Editing a minibinder against a DNA-binding ferritin-like protein

The target is a DNA-binding ferritin-like protein from Herelleviridae: MKSYSNEYINMLQVTQANLQQAHETAWAIHWLMRGSRFLTDHPLIDGMLEELFEETDWIAERIIQVGGMPLTSLNQVIQKTTMNDVPSVYNDDTNDSVKQLVDIFEVLDDTYNNLHSGASDAGDVVTTSQVEQYLGYVEKTIWMLNAELNKPAAGGSNG

The starting minibinder is: SEEEFKKELFRKIAEKIKEFFKGKKPIRKTAEKLAEEILKEASPEELKILGTYPKSYLIFAINLYAFQAKKNGGKLPAEYFLELFQ

A model of the two together, with the target as the first chain:
Amino acid sequence: MKSYSNEYINMLQVTQANLQQAHETAWAIHWLMRGSRFLTDHPLIDGMLEELFEETDWIAERIIQVGGMPLTSLNQVIQKTTMNDVPSVYNDDTNDSVKQLVDIFEVLDDTYNNLHSGASDAGDVVTTSQVEQYLGYVEKTIWMLNAELNKPAAGGSNG
Amino acid sequence: SEEEFKKELFRKIAEKIKEFFKGKKPIRKTAEKLAEEILKEASPEELKILGTYPKSYLIFAINLYAFQAKKNGGKLPAEYFLELFQ
């Protein structure tokens, strides 16, 4: 039977926290969005919300499977996330709303790359495999959002 | 004691994180730079402790603490960081 360290469980928990924060922040962007591309960008976020919901559930259940306790309260999420929310003001430029979405998914990309390294080090091949699928979604999403902003894909960043 | 040395090491690192991230975004790339600096400057005794953790975990912990400390106006206790290494 495999034994997973508290350090590895911490990484899974932060991933859960960032997914939950991403869902709430994307939802806020969805509500606050105004501007020229509203009719196309506003409904596009629905699919992102569904994907984030599914990824959150998978990660939380994986924490249980590896012998940890998932985050079960908003306070726990707040205390473990590395993702910002957005200001509680209407955003009159759909470009700015799309930039906020890019920021969310760039944090998730970093989150999943870190978890991938931790899962690989821990020998958690199930999580490694699933995170590769989620990275595919996240990086495709970043590419599409940047293309709408007329910017290069995330792989062309300054980093 | 060895336990006291470990706690003092991570308290020192927690203070270094808060100072290093003044005026900087608490992102992984910046946390990586600090992790590399810490490992480069560490004494042999410190490396004995730090080497029990993957470098990726040190970067993760630095980024997490830096973000949370900034969110809390720099008032996050070093104990938050120490608990990541228990």

All structures and binding outcomes here come from computation rather than experiment.

The binder edit Gln68→Tyr, in helix 4, is worth a look because it leaves predicted binding about level with the baseline, the best design so far. Glutamine hydrogen-bonds to the target's backbone at Ile78 and Thr81 and rests against its Gln79. Tyrosine keeps those bonds and adds another to the Gln79 backbone, but the binder's Leu64 loses its packing. Gains and losses may cancel, and the starting design remains the baseline.

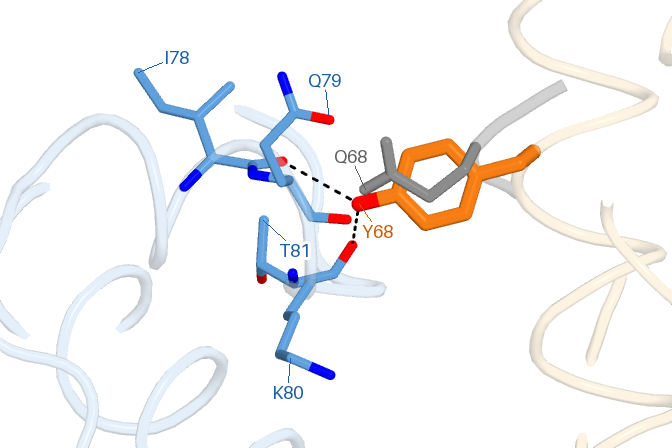
Gln68→Tyr is shown with the old side chain gray, the new one orange, and target residues Ile78, Gln79, Lys80 and Thr81 blue. Here and below, any dashes link polar atoms that lie close in one sampled model; a bond that most other predictions lack is treated as absent in the text.

Following Gln68→Leu, the target is predicted to be bound less well than by the baseline. A leucine side chain cannot hydrogen-bond, and this one only grazes the target's Gln79. The binder's Tyr57 and Leu64 also lose contacts. In this setting, position 68 seems to need a polar group that reaches the target's backbone.

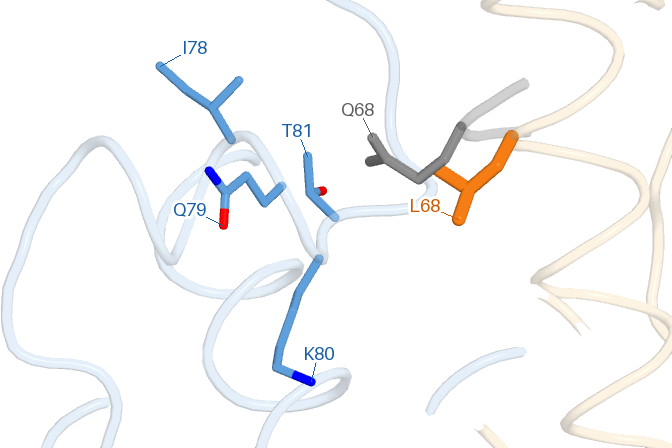
Gln68→Leu is shown beside target residues Ile78, Gln79, Lys80 and Thr81.

For the Pro54→Val variant, predicted affinity is far lower than the baseline's. This binder loop residue only brushes the target's Asp121, yet with valine the binder cannot be placed reliably. So slight a contact does not explain the loss. Proline restricts the backbone, so it may hold the loop in a useful shape.

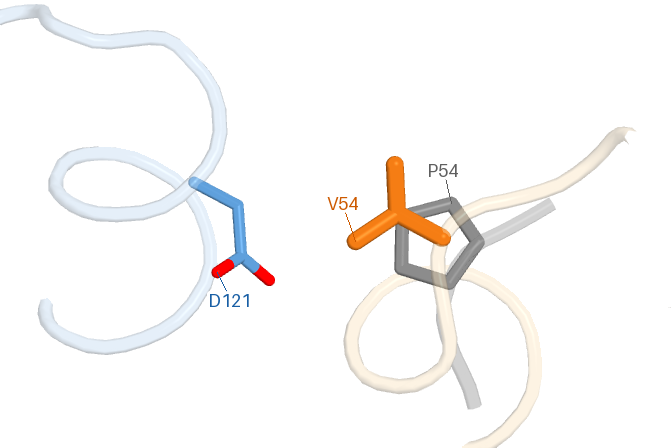
Pro54→Val is shown near the target's Asp121.

All told, the Tyr80→Leu variant is predicted to bind far more weakly. From binder helix 5, tyrosine hydrogen-bonds to the backbone of the target's Gln79, whereas leucine makes no lasting contact. The binder's Leu64 and Phe67 lose some packing too, suggesting that tyrosine's reach and hydroxyl help seat this side of the interface.

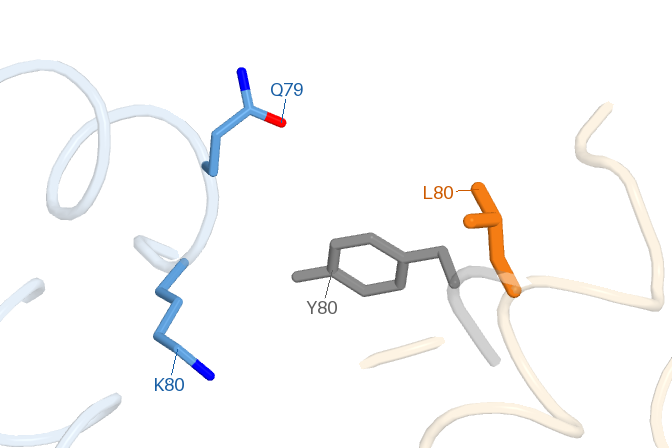
Tyr80→Leu is shown with the target's Gln79 and Lys80.

The combination of Asn63→Gln, Lys71→Ala and Leu84→Val deserves a look because it greatly impairs predicted binding. In binder helix 4, Gln63 gains hydrogen bonds to the target's Asp110 and Asn114, but Ala71 gives up lysine's bond to the target's Ile78 backbone. Binder position 84, in helix 5, stays marginal, while the binder's Tyr53 and Leu64 lose packing. The new bonds apparently cannot cover the losses, though no single edit can be blamed.

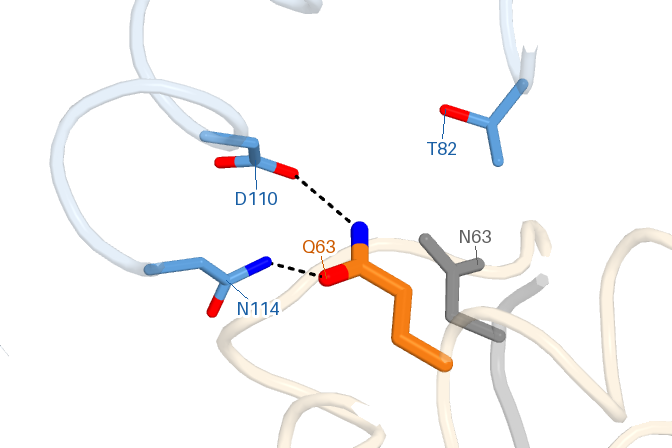
Asn63→Gln is shown with the target's Thr82, Asp110 and Asn114.

Following Leu64→Ser, the target is expected to be bound far less well. Leucine, in binder helix 4, fits against the target's Val14, Lys80 and Thr82. Small, polar serine only skims Val14 and Thr82, probably leaving this partly nonpolar patch underfilled. The binder's Tyr57 also loses its hydrogen bond to the target's Asn10.

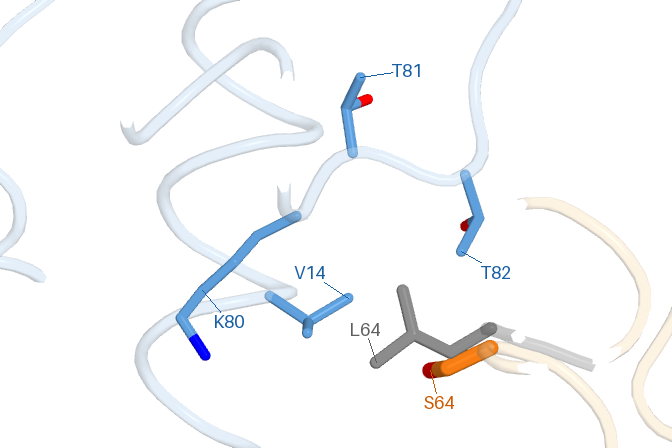
Leu64→Ser is shown among target residues Val14, Lys80, Thr81 and Thr82.

For the variant with Tyr53→Asn and Tyr80→Glu, computed affinity is far lower than the baseline's. The binder's loop residue Tyr53 normally lies against the target's Glu7, and its Tyr80 bonds to the target's Gln79 backbone. With both rings replaced, no dependable arrangement of the complex emerges. This fits the earlier sensitivity of position 80, but leaves the separate worth of Tyr53 unknown.

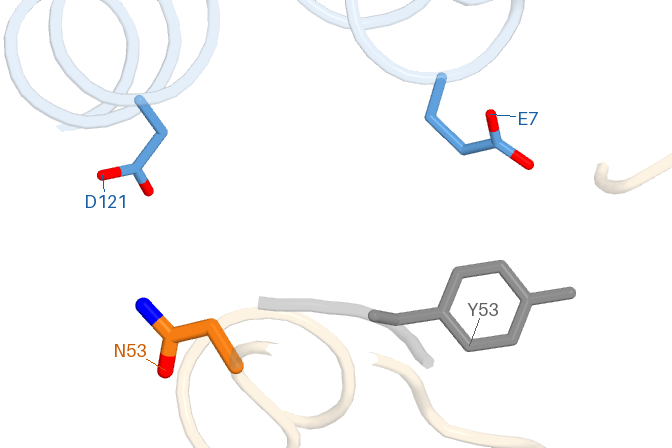
Tyr53→Asn is shown near the target's Glu7 and Asp121, with the variant laid onto the earlier design's pose.

Overall, the Leu64→Gln variant is predicted to bind more weakly. Glutamine still reaches the target's Val14 and Thr82 but no longer packs against its Lys80. The penalty is smaller than with serine, which suggests that length recovers part of the fit, while an amide suits this patch less well than a hydrophobic group.

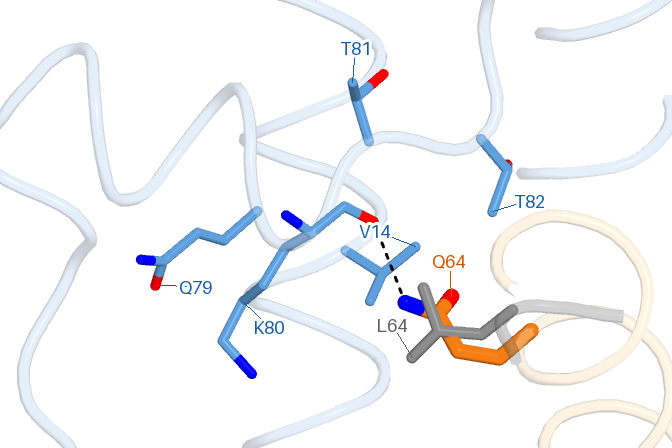
Leu64→Gln is shown with target residues including Val14, Lys80 and Thr82.

Phe60→Tyr merits attention because it sharply reduces predicted binding. Phenylalanine, in binder helix 4, nestles among the target's Asn10, Met11, Val14 and Asn114. Tyrosine adds only a hydroxyl, yet the variant has no convincing bound position. There may be too little room, or the hydroxyl may be buried beside methionine and valine without a hydrogen-bond partner.

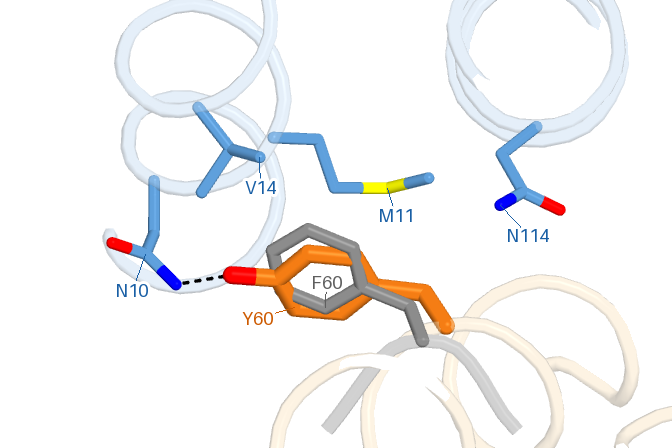
Phe60→Tyr is shown among the target's Asn10, Met11, Val14 and Asn114.

Following Tyr57→His and Phe85→Trp, modelled binding is far worse than the baseline's. Tyr57, in binder helix 4, lies against the target's Glu7 and Met11 and hydrogen-bonds to its Asn10, while the binder's loop residue Phe85 hardly meets that same Glu7. The variant's placement is too uncertain to read new contacts. Shorter histidine may fail to do tyrosine's jobs, but the bulkier tryptophan could also be responsible.

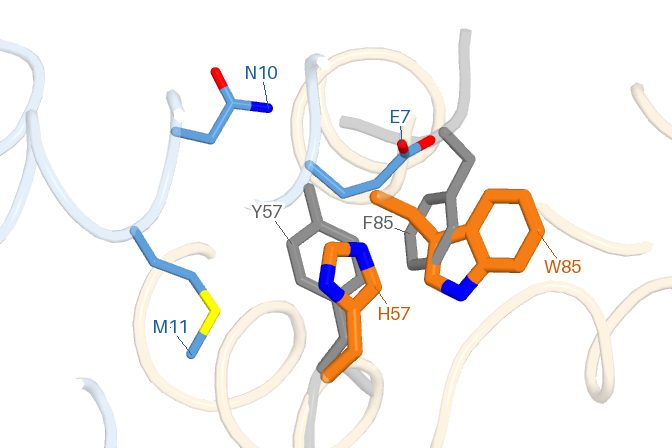
Tyr57→His and Phe85→Trp are laid onto the earlier design's pose, beside the target's Glu7, Asn10 and Met11.

For the Ile27→Thr variant, predicted affinity is higher than the baseline's. Isoleucine in this binder loop has no stable contact, and threonine just reaches the target's Asp110. The binder's Arg28 gains a backbone hydrogen bond to Asp110 and packing on the target's Asn113, and the binder's Pro54 settles against the target's Asp121. A smaller, polar residue may sit more comfortably near aspartate, although similar gains also appear in weaker variants, so the contacts are an incomplete explanation. Thr27 is carried into the new baseline.

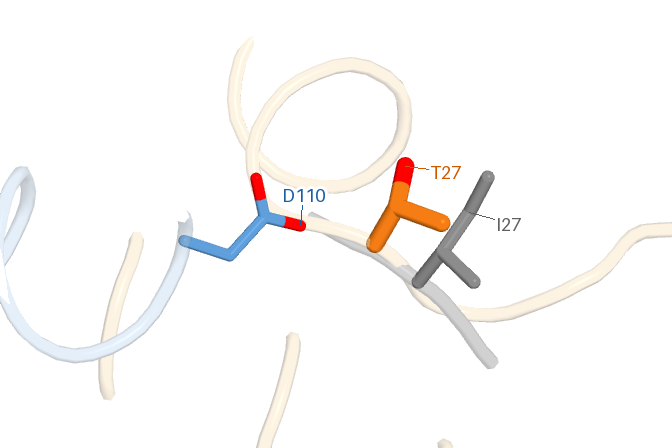
Ile27→Thr is shown near the target's Asp110.

All told, Gln68→Leu on this new baseline is predicted to weaken binding. Glutamine here hydrogen-bonds to the target's backbone at Ile78, Gln79 and Thr81, and leucine leaves only glancing contacts with the latter pair. The binder's Tyr57 and Leu64 again lose contacts. Removing a well-used amide seems costly as before, and Gln68 stays.

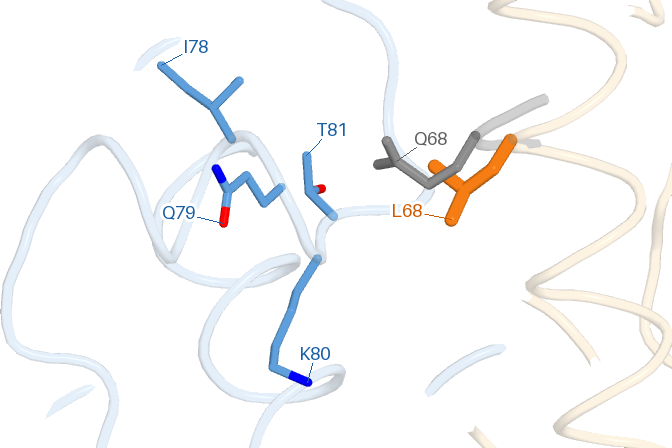
Gln68→Leu is shown alongside the target's Ile78, Gln79, Lys80 and Thr81.

Arg28→Lys, in binder helix 2, is worth a look because it impairs predicted binding. Both residues are positively charged, both bond through their backbone to the target's Asp110, and both lie against its Asp110, Asn113 and Asn114. The contacts do not explain the difference, and the baseline keeps arginine.

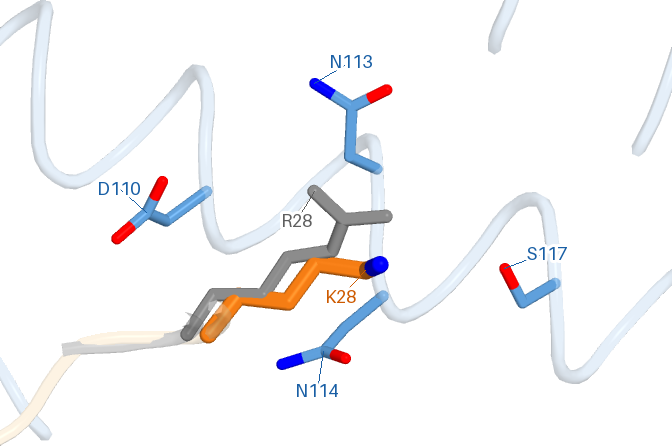
Arg28→Lys is shown with the target's Asp110, Asn113, Asn114 and Ser117.

Following Arg28→Ser, Phe60→Trp and Gln68→Val, the target is predicted to be bound far less well. The binder's Ser28 keeps the backbone bond and adds another hydrogen bond to the target's Asp110, but lacks arginine's packing. Tryptophan meets the target's Asn10, Met11 and Val14 as phenylalanine does, while valine loses glutamine's contacts. The binder's Tyr57 and Lys71 also lose hydrogen bonds. The loss at position 68 is a plausible contributor, but the edits cannot be separated.

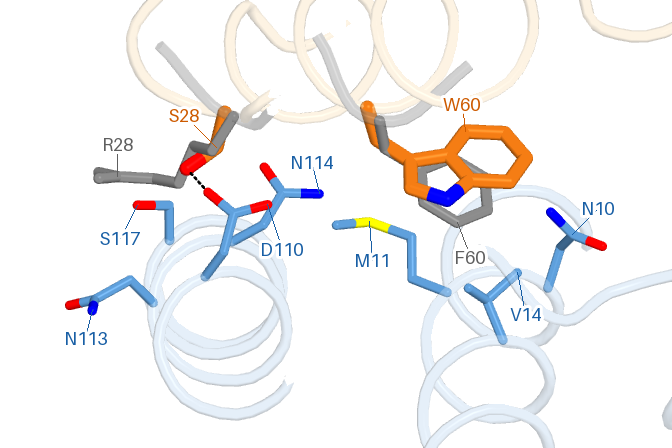
Phe60→Trp and Arg28→Ser are shown with target residues including Asn10, Met11, Val14 and Asp110.

For the variant with Arg28→His, Leu64→Tyr and Phe67→Thr, computed affinity is higher than the baseline's. Histidine keeps the backbone bond to the target's Asp110 and adds a hydrogen bond to its Asn114. Tyrosine preserves leucine's packing on the target's Val14, Lys80 and Thr82 and also bonds to the Lys80 backbone, a natural role for a ring with a polar tip. In binder helix 4, Phe67 spans target residues Thr81 to Asn84, whereas threonine rests only on Thr82.

Nearby contacts shift as well. The binder's Asn63 gains a bond to the target's Asp110, and the binder's Lys71 gains one to the target's Thr81 backbone. The binder's Gln68 loses its bond to the target's Ile78 and its packing on the target's Gln79. The credit belongs to the combination, and all three edits enter the baseline.

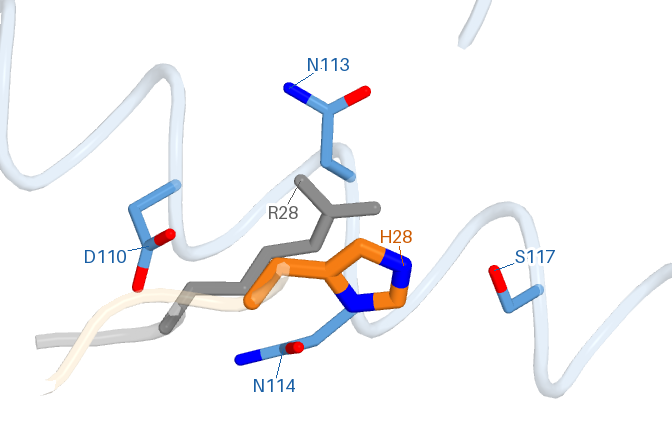
Arg28→His is shown beside the target's Asp110, Asn113, Asn114 and Ser117.

Taken together, His28→Gln, Ser56→His and Tyr57→Leu are predicted to make binding far weaker. In the baseline, His28 bonds to the target's Asp110 and Asn114. From binder helix 4, Ser56 sits against the target's Ser117 and bonds to its Asp121, while Tyr57 bonds to the target's Asn10. The variant yields no trustworthy complex. Histidine may crowd serine's site, and leucine lacks tyrosine's hydroxyl, but any of the three edits could contribute.

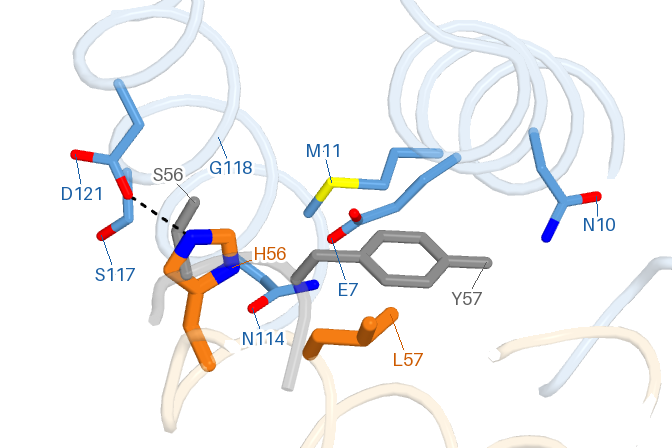
Ser56→His and Tyr57→Leu are shown with target residues including Glu7, Asn10, Met11, Ser117 and Asp121.

The pairing of His28→Lys and Gln68→Leu deserves a look because it improves predicted binding. Lysine keeps the backbone bond to the target's Asp110 and the packing on its Asn113 and Asn114, and hydrogen-bonds to its Ser117 in place of Asn114. Leucine gives up glutamine's bond to the target's Thr81 backbone but stays against its Thr82. The binder's Lys71 also loses its bond to Thr81.

Lys28 and Leu68 each lower predicted binding on earlier baselines, so context seems to matter. With the binder's Tyr64 and Thr67 in place, Gln68 does less hydrogen bonding, and replacing it may cost less. Lysine also now replaces histidine instead of arginine. Neither edit is isolated here, and both are carried forward.

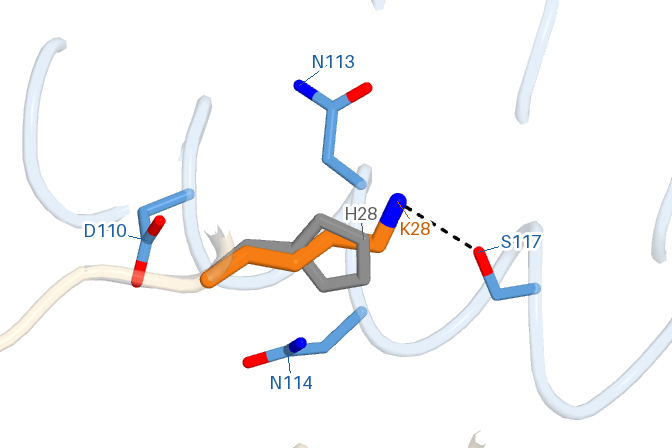
His28→Lys is shown with the target's Asp110, Asn113, Asn114 and Ser117.

Following Ile49→Val, the target is expected to be bound about as well as by the baseline. Neither side chain at this position in binder helix 3 makes a persistent contact with the target, so a modest trim probably leaves the interface undisturbed. The baseline keeps Ile49.

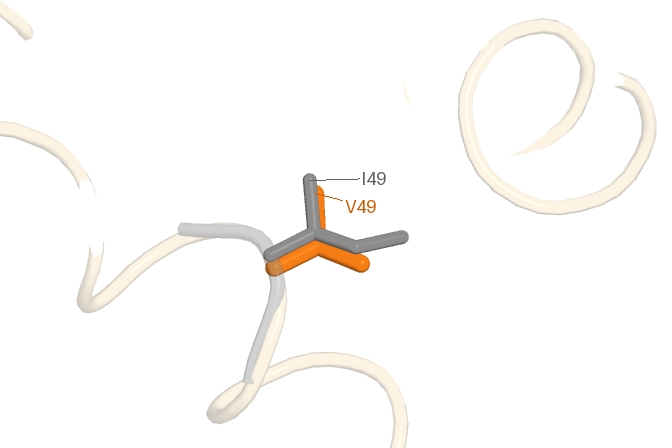
Ile49→Val is shown with no target residue close enough to draw.

The best design overall carries Ile27→Thr, Arg28→Lys, Leu64→Tyr, Phe67→Thr and Gln68→Leu. It is predicted to bind far better than the starting design, and its interface is modelled with confidence.

Its sequence is: SEEEFKKELFRKIAEKIKEFFKGKKPTKKTAEKLAEEILKEASPEELKILGTYPKSYLIFAINYYATLAKKNGGKLPAEYFLELFQ

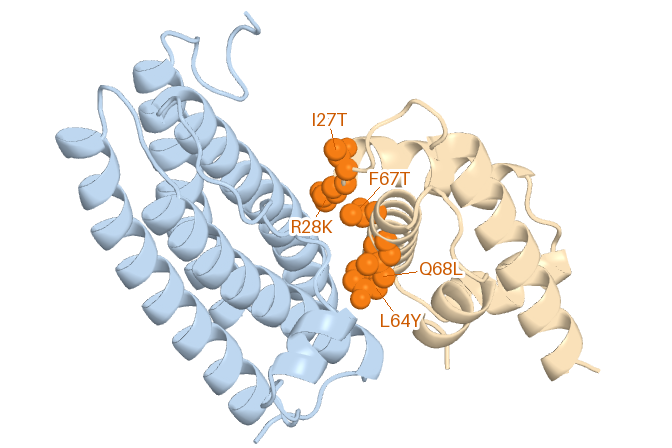
The whole final complex is shown with the target pale blue, the binder pale orange, and side chains that differ from the start as orange spheres.

The predictions favor an interface carried mainly by binder helix 4. They favor Tyr57 against the target's Glu7, Asn10 and Met11, and Phe60, with no added hydroxyl, against the target's Met11 and Val14. Binder position 64 does best with a substantial hydrophobic body for the target's Val14, Lys80 and Thr82, which tyrosine supplies along with a hydrogen bond, while serine and glutamine fare poorly. Alongside Tyr64, the binder's Thr67, Leu68 and Lys71 gather around the target's Thr82. With the original Leu64 and Phe67, binder position 68 instead prefers a hydrogen-bonding side chain such as glutamine or tyrosine.

Along the target's polar stretch from Asp110 to Asp121, the favored design offers mostly polar partners: threonine at 27, and hydrogen bonds from Lys28, Ser56 and Asn63. The predictions also favor keeping the binder's Pro54 and Tyr80, whose replacement is costly despite their modest contacts. They argue against removing hydrogen bonds to the target's backbone without other support, and against choosing residues at binder positions 28 and 68 without regard to the rest of the interface.